Interviewer: A methionine sits among hydrophobic neighbours on a helix of our target, a DUF2783 domain-containing protein from Rhodospirillales. The binder is a nanobody, numbered sequentially along its chain rather than by an antibody scheme.

Target: MNDNREILDLANRFESIATDGFEGRPYRTALAGLARHVRSHAGLAPQVAHVLGVMIRLIGESDPEGRFAAKIAILHEAVELLTEG

Starting nanobody: ELQLVESGGGLVQAGGSLTVSCAASGRSFFLLTLGWSRQAPGKERELVAGISSSGSTKYADSVKGRFTISRDNAKNTLYLQMNSLKPEDTAMYYCAAGYGKIDFDNIRSRYHYWGQGTQVTVSG

In silico complex, binder last:
Amino acid sequence: MNDNREILDLANRFESIATDGFEGRPYRTALAGLARHVRSHAGLAPQVAHVLGVMIRLIGESDPEGRFAAKIAILHEAVELLTEG
Amino acid sequence: ELQLVESGGGLVQAGGSLTVSCAASGRSFFLLTLGWSRQAPGKERELVAGISSSGSTKYADSVKGRFTISRDNAKNTLYLQMNSLKPEDTAMYYCAAGYGKIDFDNIRSRYHYWGQGTQVTVSG
């Protein structure tokens, strides 16, 4: 319960990185660094991954023509980094 | 399934005030970055105010000091209070929803949901 603001702020930072990648800017170092930061704090990674999952679903629902497929792919990459085995 | 519906537009005299509202459907409102954009005839759509999921706000220079954006997460509603209205504020006003930072330059990359708009006409 946390601090919903912290979880939302982290999810929004992942989204900003995904937008950078969607616009053709380098993103991988920032994505991995943020994921490592989140995973270093007990309990945050599943909650942030959940919010990213909601973002992916909502963006996909608004995007029948696939205009944001690349952004969605980067957000999935973020979820995988947060939930890696 | 996220829908955005604007209301409250109308005709107002220069110097007057008006509040427009945007009702959002669904349970995801609290995580959204929200904004008001406007489009005048023959012009590109521009964001005039934004509010993050944490409540931080930003304004375009053209409206700063005159417009106030706010949100009520319990009612799933976004508001724009417009004061000291000028004829150049005449436009179709659109509610927009996205995620992340408030971005005035890349609205198509950041804002994924848009309403149908409400007309604000300022006569002088």

What kind of evidence do we have?

Designer: Structures and binding effects alike are computed, with nothing measured. Each trial makes substitutions in the parent, the best design so far.

Interviewer: The starting nanobody has no reliable pose, so its contacts are unknown. Suppose S28T+H112R were present, in CDR1 and CDR3. Would it become a poorer binder?

Designer: Yes, it is predicted to be poorer. The variant has no dependable placement either, so contacts cannot explain why.

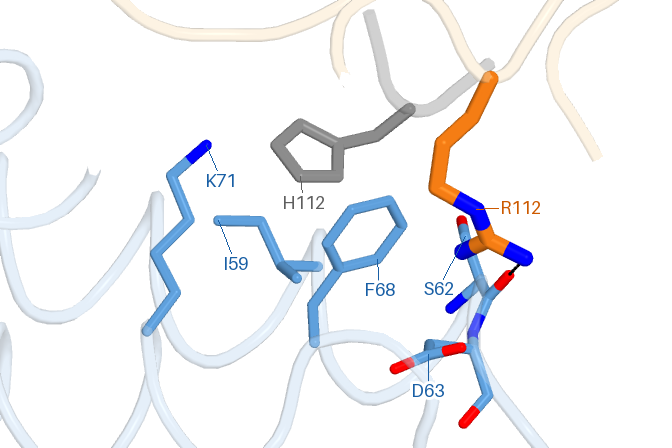
Binder H112R near target I59, F68 and K71, with the old side chain gray, the new one orange and target residues blue. Only one of the repeated predictions is pictured each time, with dashes for its possible hydrogen bonds; the text follows the consensus of the predictions, so the two can differ.

Interviewer: What verdict would you give S28E+G100E, adding acidic side chains to those same loops?

Designer: Unfavourable; predicted binding goes down. The pose remains unsettled, and neither glutamate can be singled out.

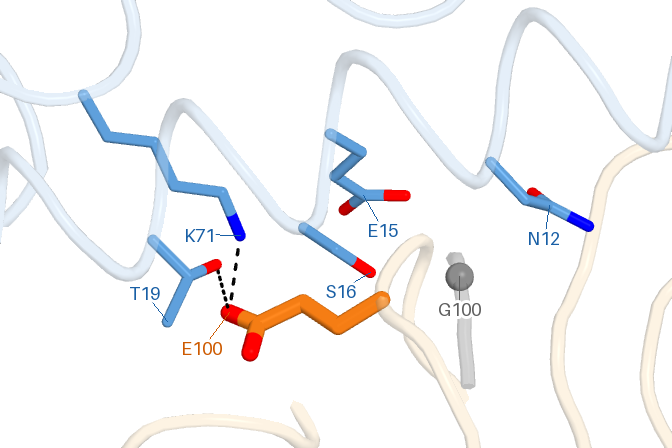
Binder G100E near target N12, E15 and S16.

Interviewer: If we swap in S54D+H112R, changing CDR2 and CDR3, does the binder hold on any differently?

Designer: Yes, it is expected to lose hold, again without a clear pose. Both H112R variants fare worse, but each includes another substitution.

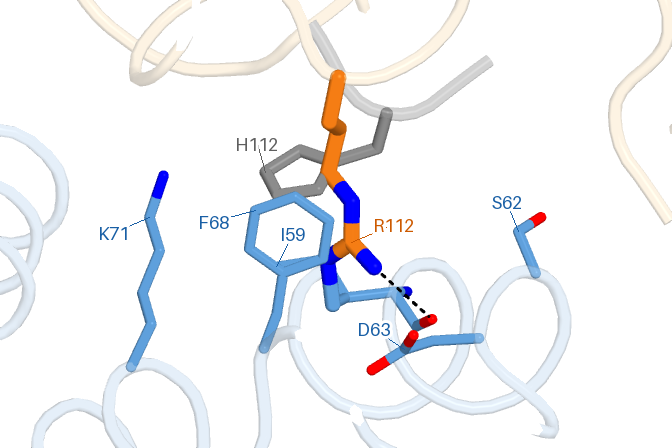
Binder H112R beside target S62, D63 and K71.

Interviewer: Suppose Y99N were present, in CDR3. Would binding be poorer?

Designer: Yes, in the prediction. There are no trustworthy contacts to read, but a small polar amide seems a poor replacement for the aromatic ring. The start remains the parent.

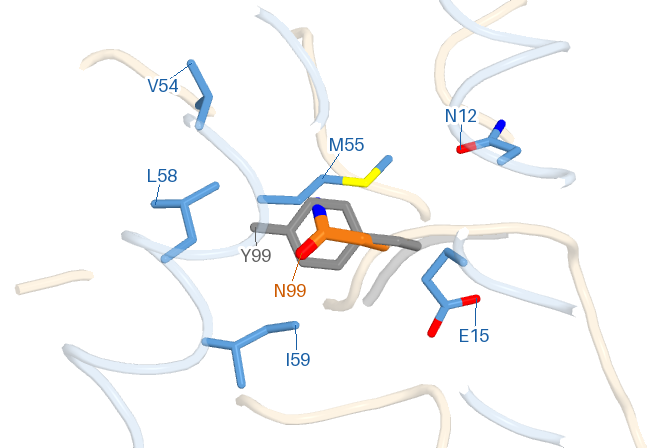
Binder Y99N near target E15, M55 and I59.

Interviewer: What is your verdict on F30Y+S53T, adding a hydroxyl in CDR1 and a methyl in CDR2?

Designer: Favourable; predicted binding goes up, and this becomes the parent. A credible pose emerges, with binder Y30 against target L8 and binder T53 just grazing target N12. Either addition might help seat the loops on that helix; this trial cannot separate them.

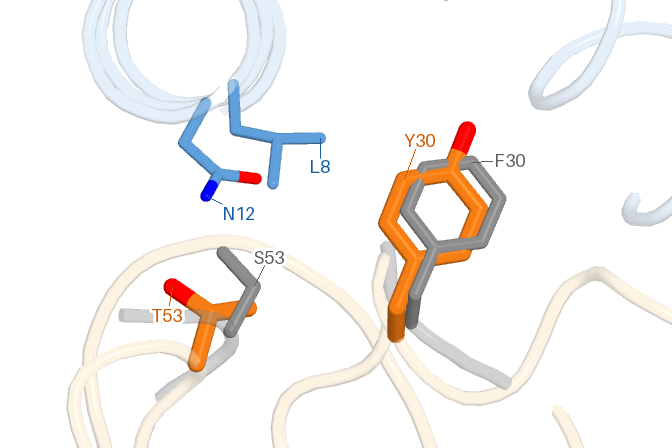
Binder F30Y+S53T with target L8 and N12.

Interviewer: Binder R110 forms a salt bridge with target E15, hydrogen-bonds to S16 and rests on T19. Binder Y113 lies against target L58, I59 and S62, bonding to the I59 backbone. Does R110N+Y113L change the hold?

Designer: Yes, the modelled hold is far weaker, and the pose becomes unreliable. Asparagine lacks arginine's charge and reach, while leucine lacks tyrosine's ring and hydroxyl. Either loss could be responsible.

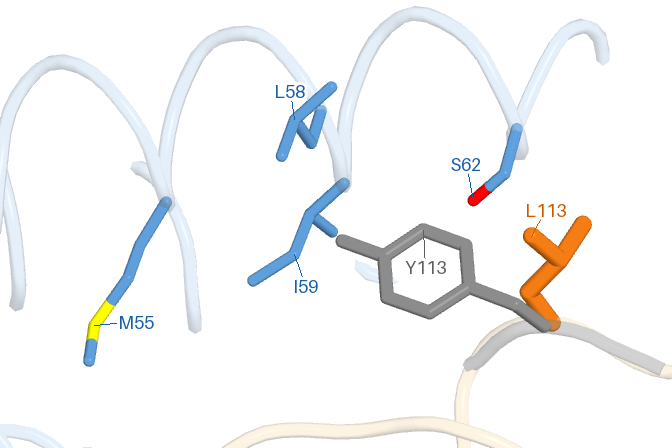
Binder Y113L, laid onto the parent's pose, near target L58, I59 and S62.

Interviewer: Binder Y30 touches target L8, and the backbone of binder G100 hydrogen-bonds to target N12. Suppose Y30L+G100V were present. Would this be a poorer binder?

Designer: Yes, a far poorer one by prediction, with no convincing placement. Glycine allows close approaches and backbone angles that branched valine may prevent, though losing the ring at position 30 could also matter.

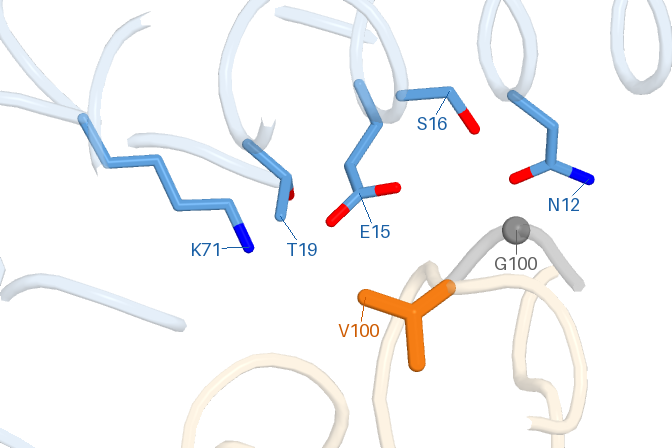
Binder G100V, overlaid on the parent's pose, near target N12, E15 and S16.

Interviewer: Binder R108 makes a backbone hydrogen bond with target R67, despite their like charges, and binder Y113 still covers target L58, I59 and S62. What verdict would you give R108K+Y113M?

Designer: Unfavourable; computed binding falls sharply, and the pose is uncertain. Lysine preserves the charge, so suspicion falls on losing the tyrosine, although its effect is not isolated.

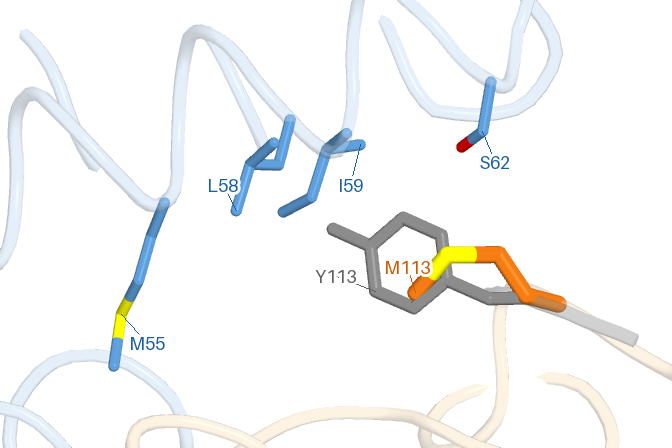
Binder Y113M near target L58, I59 and S62.

Interviewer: Binder Y99 nestles against target E15, M55 and I59. If we swap in Y99F, does it hold on differently?

Designer: Yes, it is predicted to hold on far better, and this is the new parent. F99 keeps those contacts and adds target L58, although binder Y113 loses its bond to the target I59 backbone. Burying a hydroxyl without a partner is costly, so removing it probably lets the ring settle into this largely hydrophobic patch.

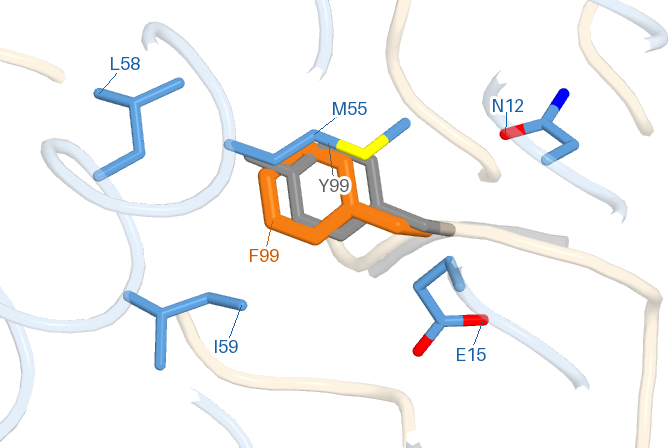
Binder Y99F among target E15, M55, L58 and I59.

Interviewer: With binder F99 in that patch and R108 near the positive charge of target R67, suppose F99M+R108I were present. Would binding suffer?

Designer: Yes, the predicted loss is large. Binder M99 retains target E15, M55 and I59 but misses L58, while binder I108 only brushes target R67 and F68. A flexible chain may fill the patch less well than a flat ring, though both substitutions could contribute.

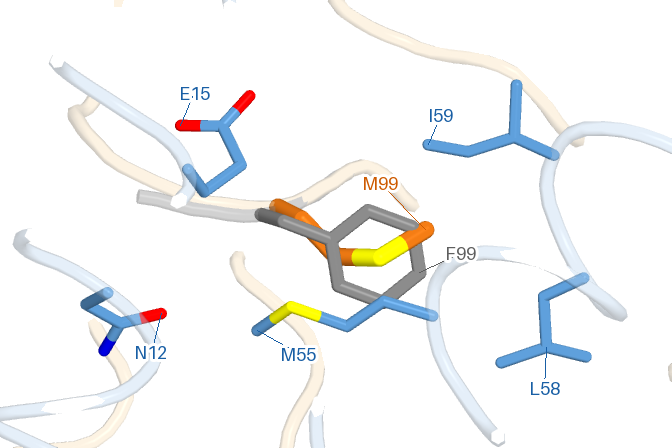
Binder F99M among target E15, M55, L58 and I59.

Interviewer: Binder L31 leans on target V54, and binder R108 still neighbours target R67. Your verdict on L31M+R108Y?

Designer: Neutral; predicted binding is about flat, so the parent stays. Binder M31 reaches target V54 and M55, while binder Y108 scarcely meets target R67 and F68. Unless the effects cancel, arginine is dispensable at 108, which points toward F99M in the previous trial.

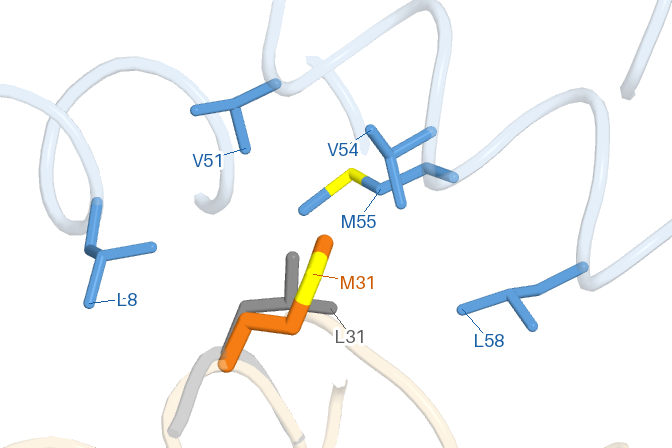
Binder L31M near target L8, V54 and M55.

Interviewer: Binder Y30 rests on target L8. If we revert it with Y30F, is the hold any different?

Designer: Not really; it is modelled as about the same, and the parent keeps Y30. F30 still meets target L8, which binder L31 now touches too. The hydroxyl seems unnecessary, hinting that S53T drove the earlier gain, though the background has since changed.

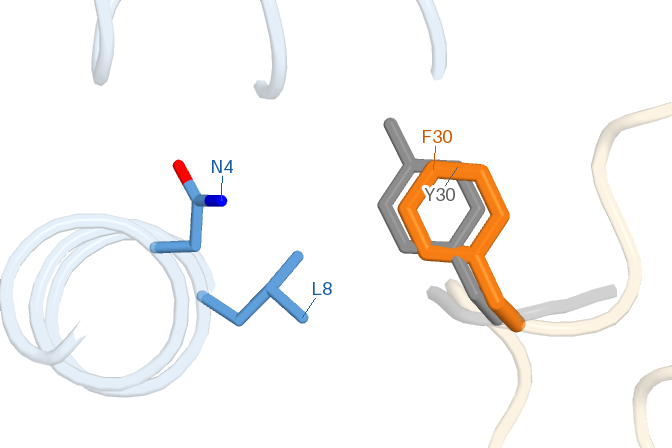
Binder Y30F beside target N4 and L8.

Interviewer: In this parent, T53 hydrogen-bonds to target N12, and binder F99 contacts target E15, M55, L58 and I59. Suppose T53D+F99R were present. Would it be a poorer binder?

Designer: Yes, predicted binding is much poorer, with no reliable pose. Even with target E15 nearby, burying arginine among hydrophobic residues is probably costly. Aspartate also lacks threonine's hydrogen-bond donor, so the blame may be shared.

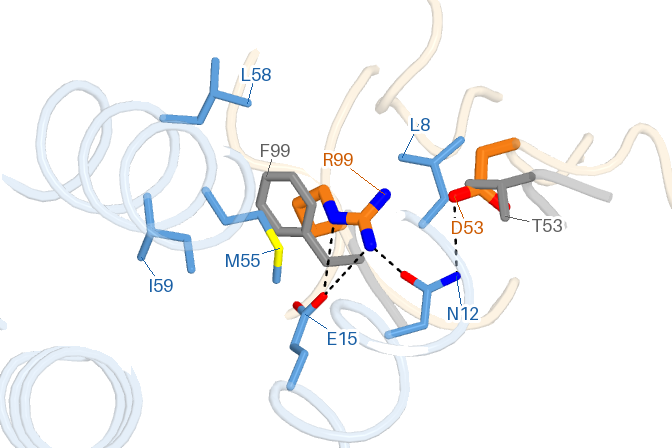
Binder T53D+F99R with target N12, E15, M55 and L58.

Interviewer: Alongside F99 in its patch, binder Y113 now lies on target L58 and S62 and bonds to the L58 backbone. What verdict would you give F99I+Y113D?

Designer: Unfavourable; expected binding drops steeply, and the binder cannot be placed with confidence. Both rings around target L58 disappear, and a charge is introduced, which plausibly undoes the hydrophobic packing.

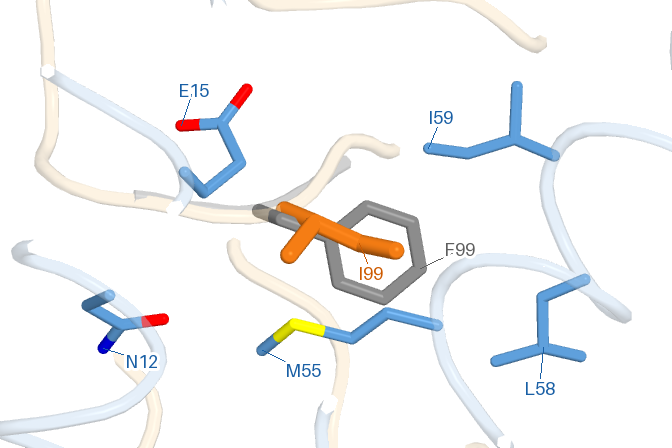
Binder F99I near target M55, L58 and I59.

Interviewer: Binder L31 contacts target V54, while binder K101 hardly reaches target S16. If we swap in L31I+K101N, does the hold change?

Designer: Yes, it is predicted to hold on better, and both substitutions enter the parent. Binder I31 spans target L8 and V54, and binder N101 hydrogen-bonds to target S16. Isoleucine's branching may fit the gap better, and a short amide may suit serine better than a long lysine does. Neither earns the credit alone.

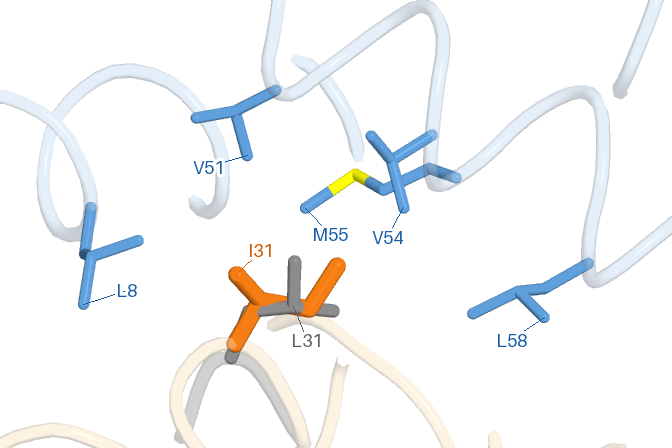
Binder L31I near target L8, V54 and M55.

Interviewer: Binder N101 has that bond to target S16. Binder H112 sits against target I59, F68 and K71, hydrogen-bonding to K71. Suppose N101S+H112F were present. Would binding be poorer?

Designer: Yes, computed binding is poorer. F112 keeps the packing but cannot make the hydrogen bond. Binder S101 only skims target S16, and binder R110 loses its own bond to that serine. The lost polar contacts probably account for the decline.

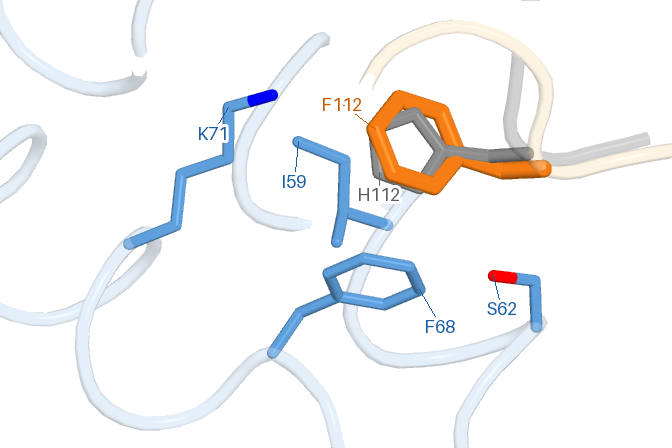
Binder H112F against target I59, F68 and K71.

Interviewer: Binder N106 hydrogen-bonds to target E23, as binder H112 does to target K71. Your verdict on N106D+H112F?

Designer: Unfavourable; predicted binding goes down. D106 puts a negative charge beside target E23, binder F112 keeps only target I59 and F68, and binder R110 again loses its bond to target S16. Repulsion may contribute, as may replacing the histidine, which is common to both trials.

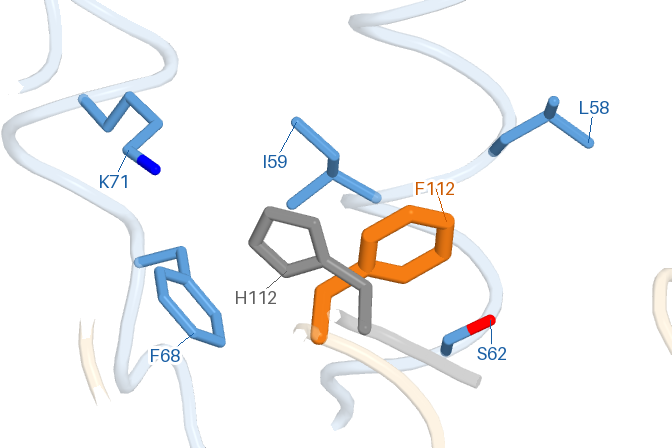
Binder H112F with target L58, I59, F68 and K71.

Interviewer: Binder S28 lightly brushes target V54, R57 and L58, and binder G100 has its backbone bond to target N12. Does swapping in S28Y+G100I alter the hold?

Designer: Yes, the modelled hold is far weaker, despite new contacts. Binder Y28 presses on those same neighbours and bonds to target R57, binder I100 meets target S16 and T19, and the binder F99 backbone takes over bonding to target N12. But binder R110 gives up its bonds to target E15 and S16 for a salt bridge with E23, near positively charged R25, and binder N106 loses its bond to target E23. Bulk at position 100 probably displaces the arginine from a better arrangement.

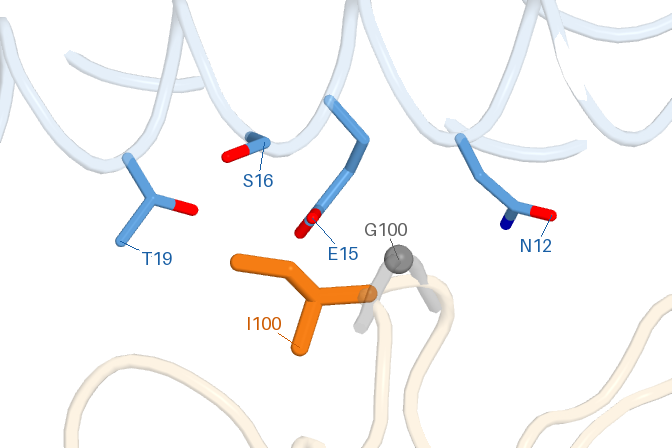
Binder G100I near target N12, E15, S16 and T19.

Interviewer: Binder R108 lies against target R67 with a backbone hydrogen bond, and binder Y113 holds target L58 and S62. Suppose R108L+Y113Q were present. Would this be a poorer binder?

Designer: Yes, far poorer in the prediction. L108 keeps the backbone bond, but Q113 merely grazes target S62. Binder H112 gains a backbone bond with target S62 while losing its packing against K71, and binder N106 loses its bond to target E23. Since position 108 appears tolerant, the missing tyrosine is the likelier cause.

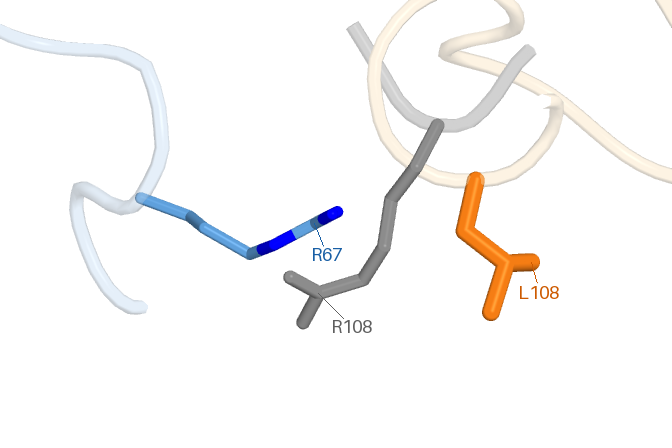
Binder R108L beside target R67.

Interviewer: Which design comes out best overall?

Designer: The one carrying F30Y+L31I+S53T+Y99F+K101N. It is predicted to bind far better than the start, with moderate confidence in the modelled interface.

Final nanobody: ELQLVESGGGLVQAGGSLTVSCAASGRSFYILTLGWSRQAPGKERELVAGISTSGSTKYADSVKGRFTISRDNAKNTLYLQMNSLKPEDTAMYYCAAGFGNIDFDNIRSRYHYWGQGTQVTVSG

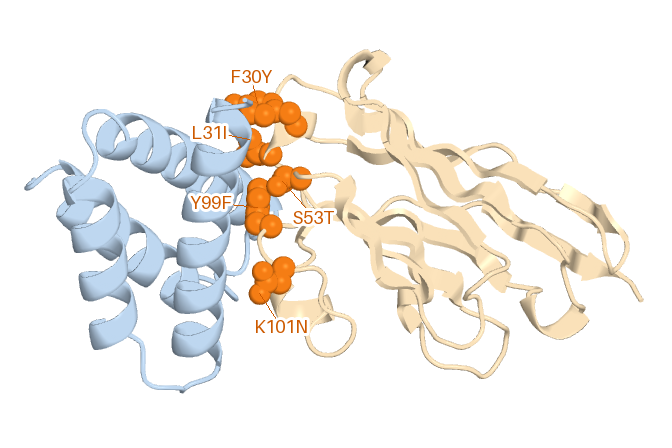
The whole final complex, with the target pale blue, the binder pale orange and side chains that differ from the start as orange spheres.

Interviewer: So what does this target want from a binder?

Designer: The predictions favour aromatic CDR3 residues on the target's M55, L58 and I59 patch. Phenylalanine at binder position 99 has the clearest support. Tyrosine at 113 also looks important, although it is only ever replaced alongside another residue. In CDR1, either tyrosine or phenylalanine at 30 covers target L8, and isoleucine at 31 bridges target L8 and V54.

Around that core, they favour matched polar partners: binder T53 and the G100 backbone for target N12, binder N101 for target S16, binder R110 for target E15 and S16, binder N106 for target E23, and binder H112 for target K71. Binder S109 contacts target F22, E23 and K71 but is untested, while binder position 108 seems more forgiving.

The predictions argue against a small polar or charged residue at binder position 99 and, on the evidence of paired substitutions, against bulk at 100, an acid at 106, or giving up R110, H112 or Y113. Extra contacts are not expected to help when they disrupt that polar network.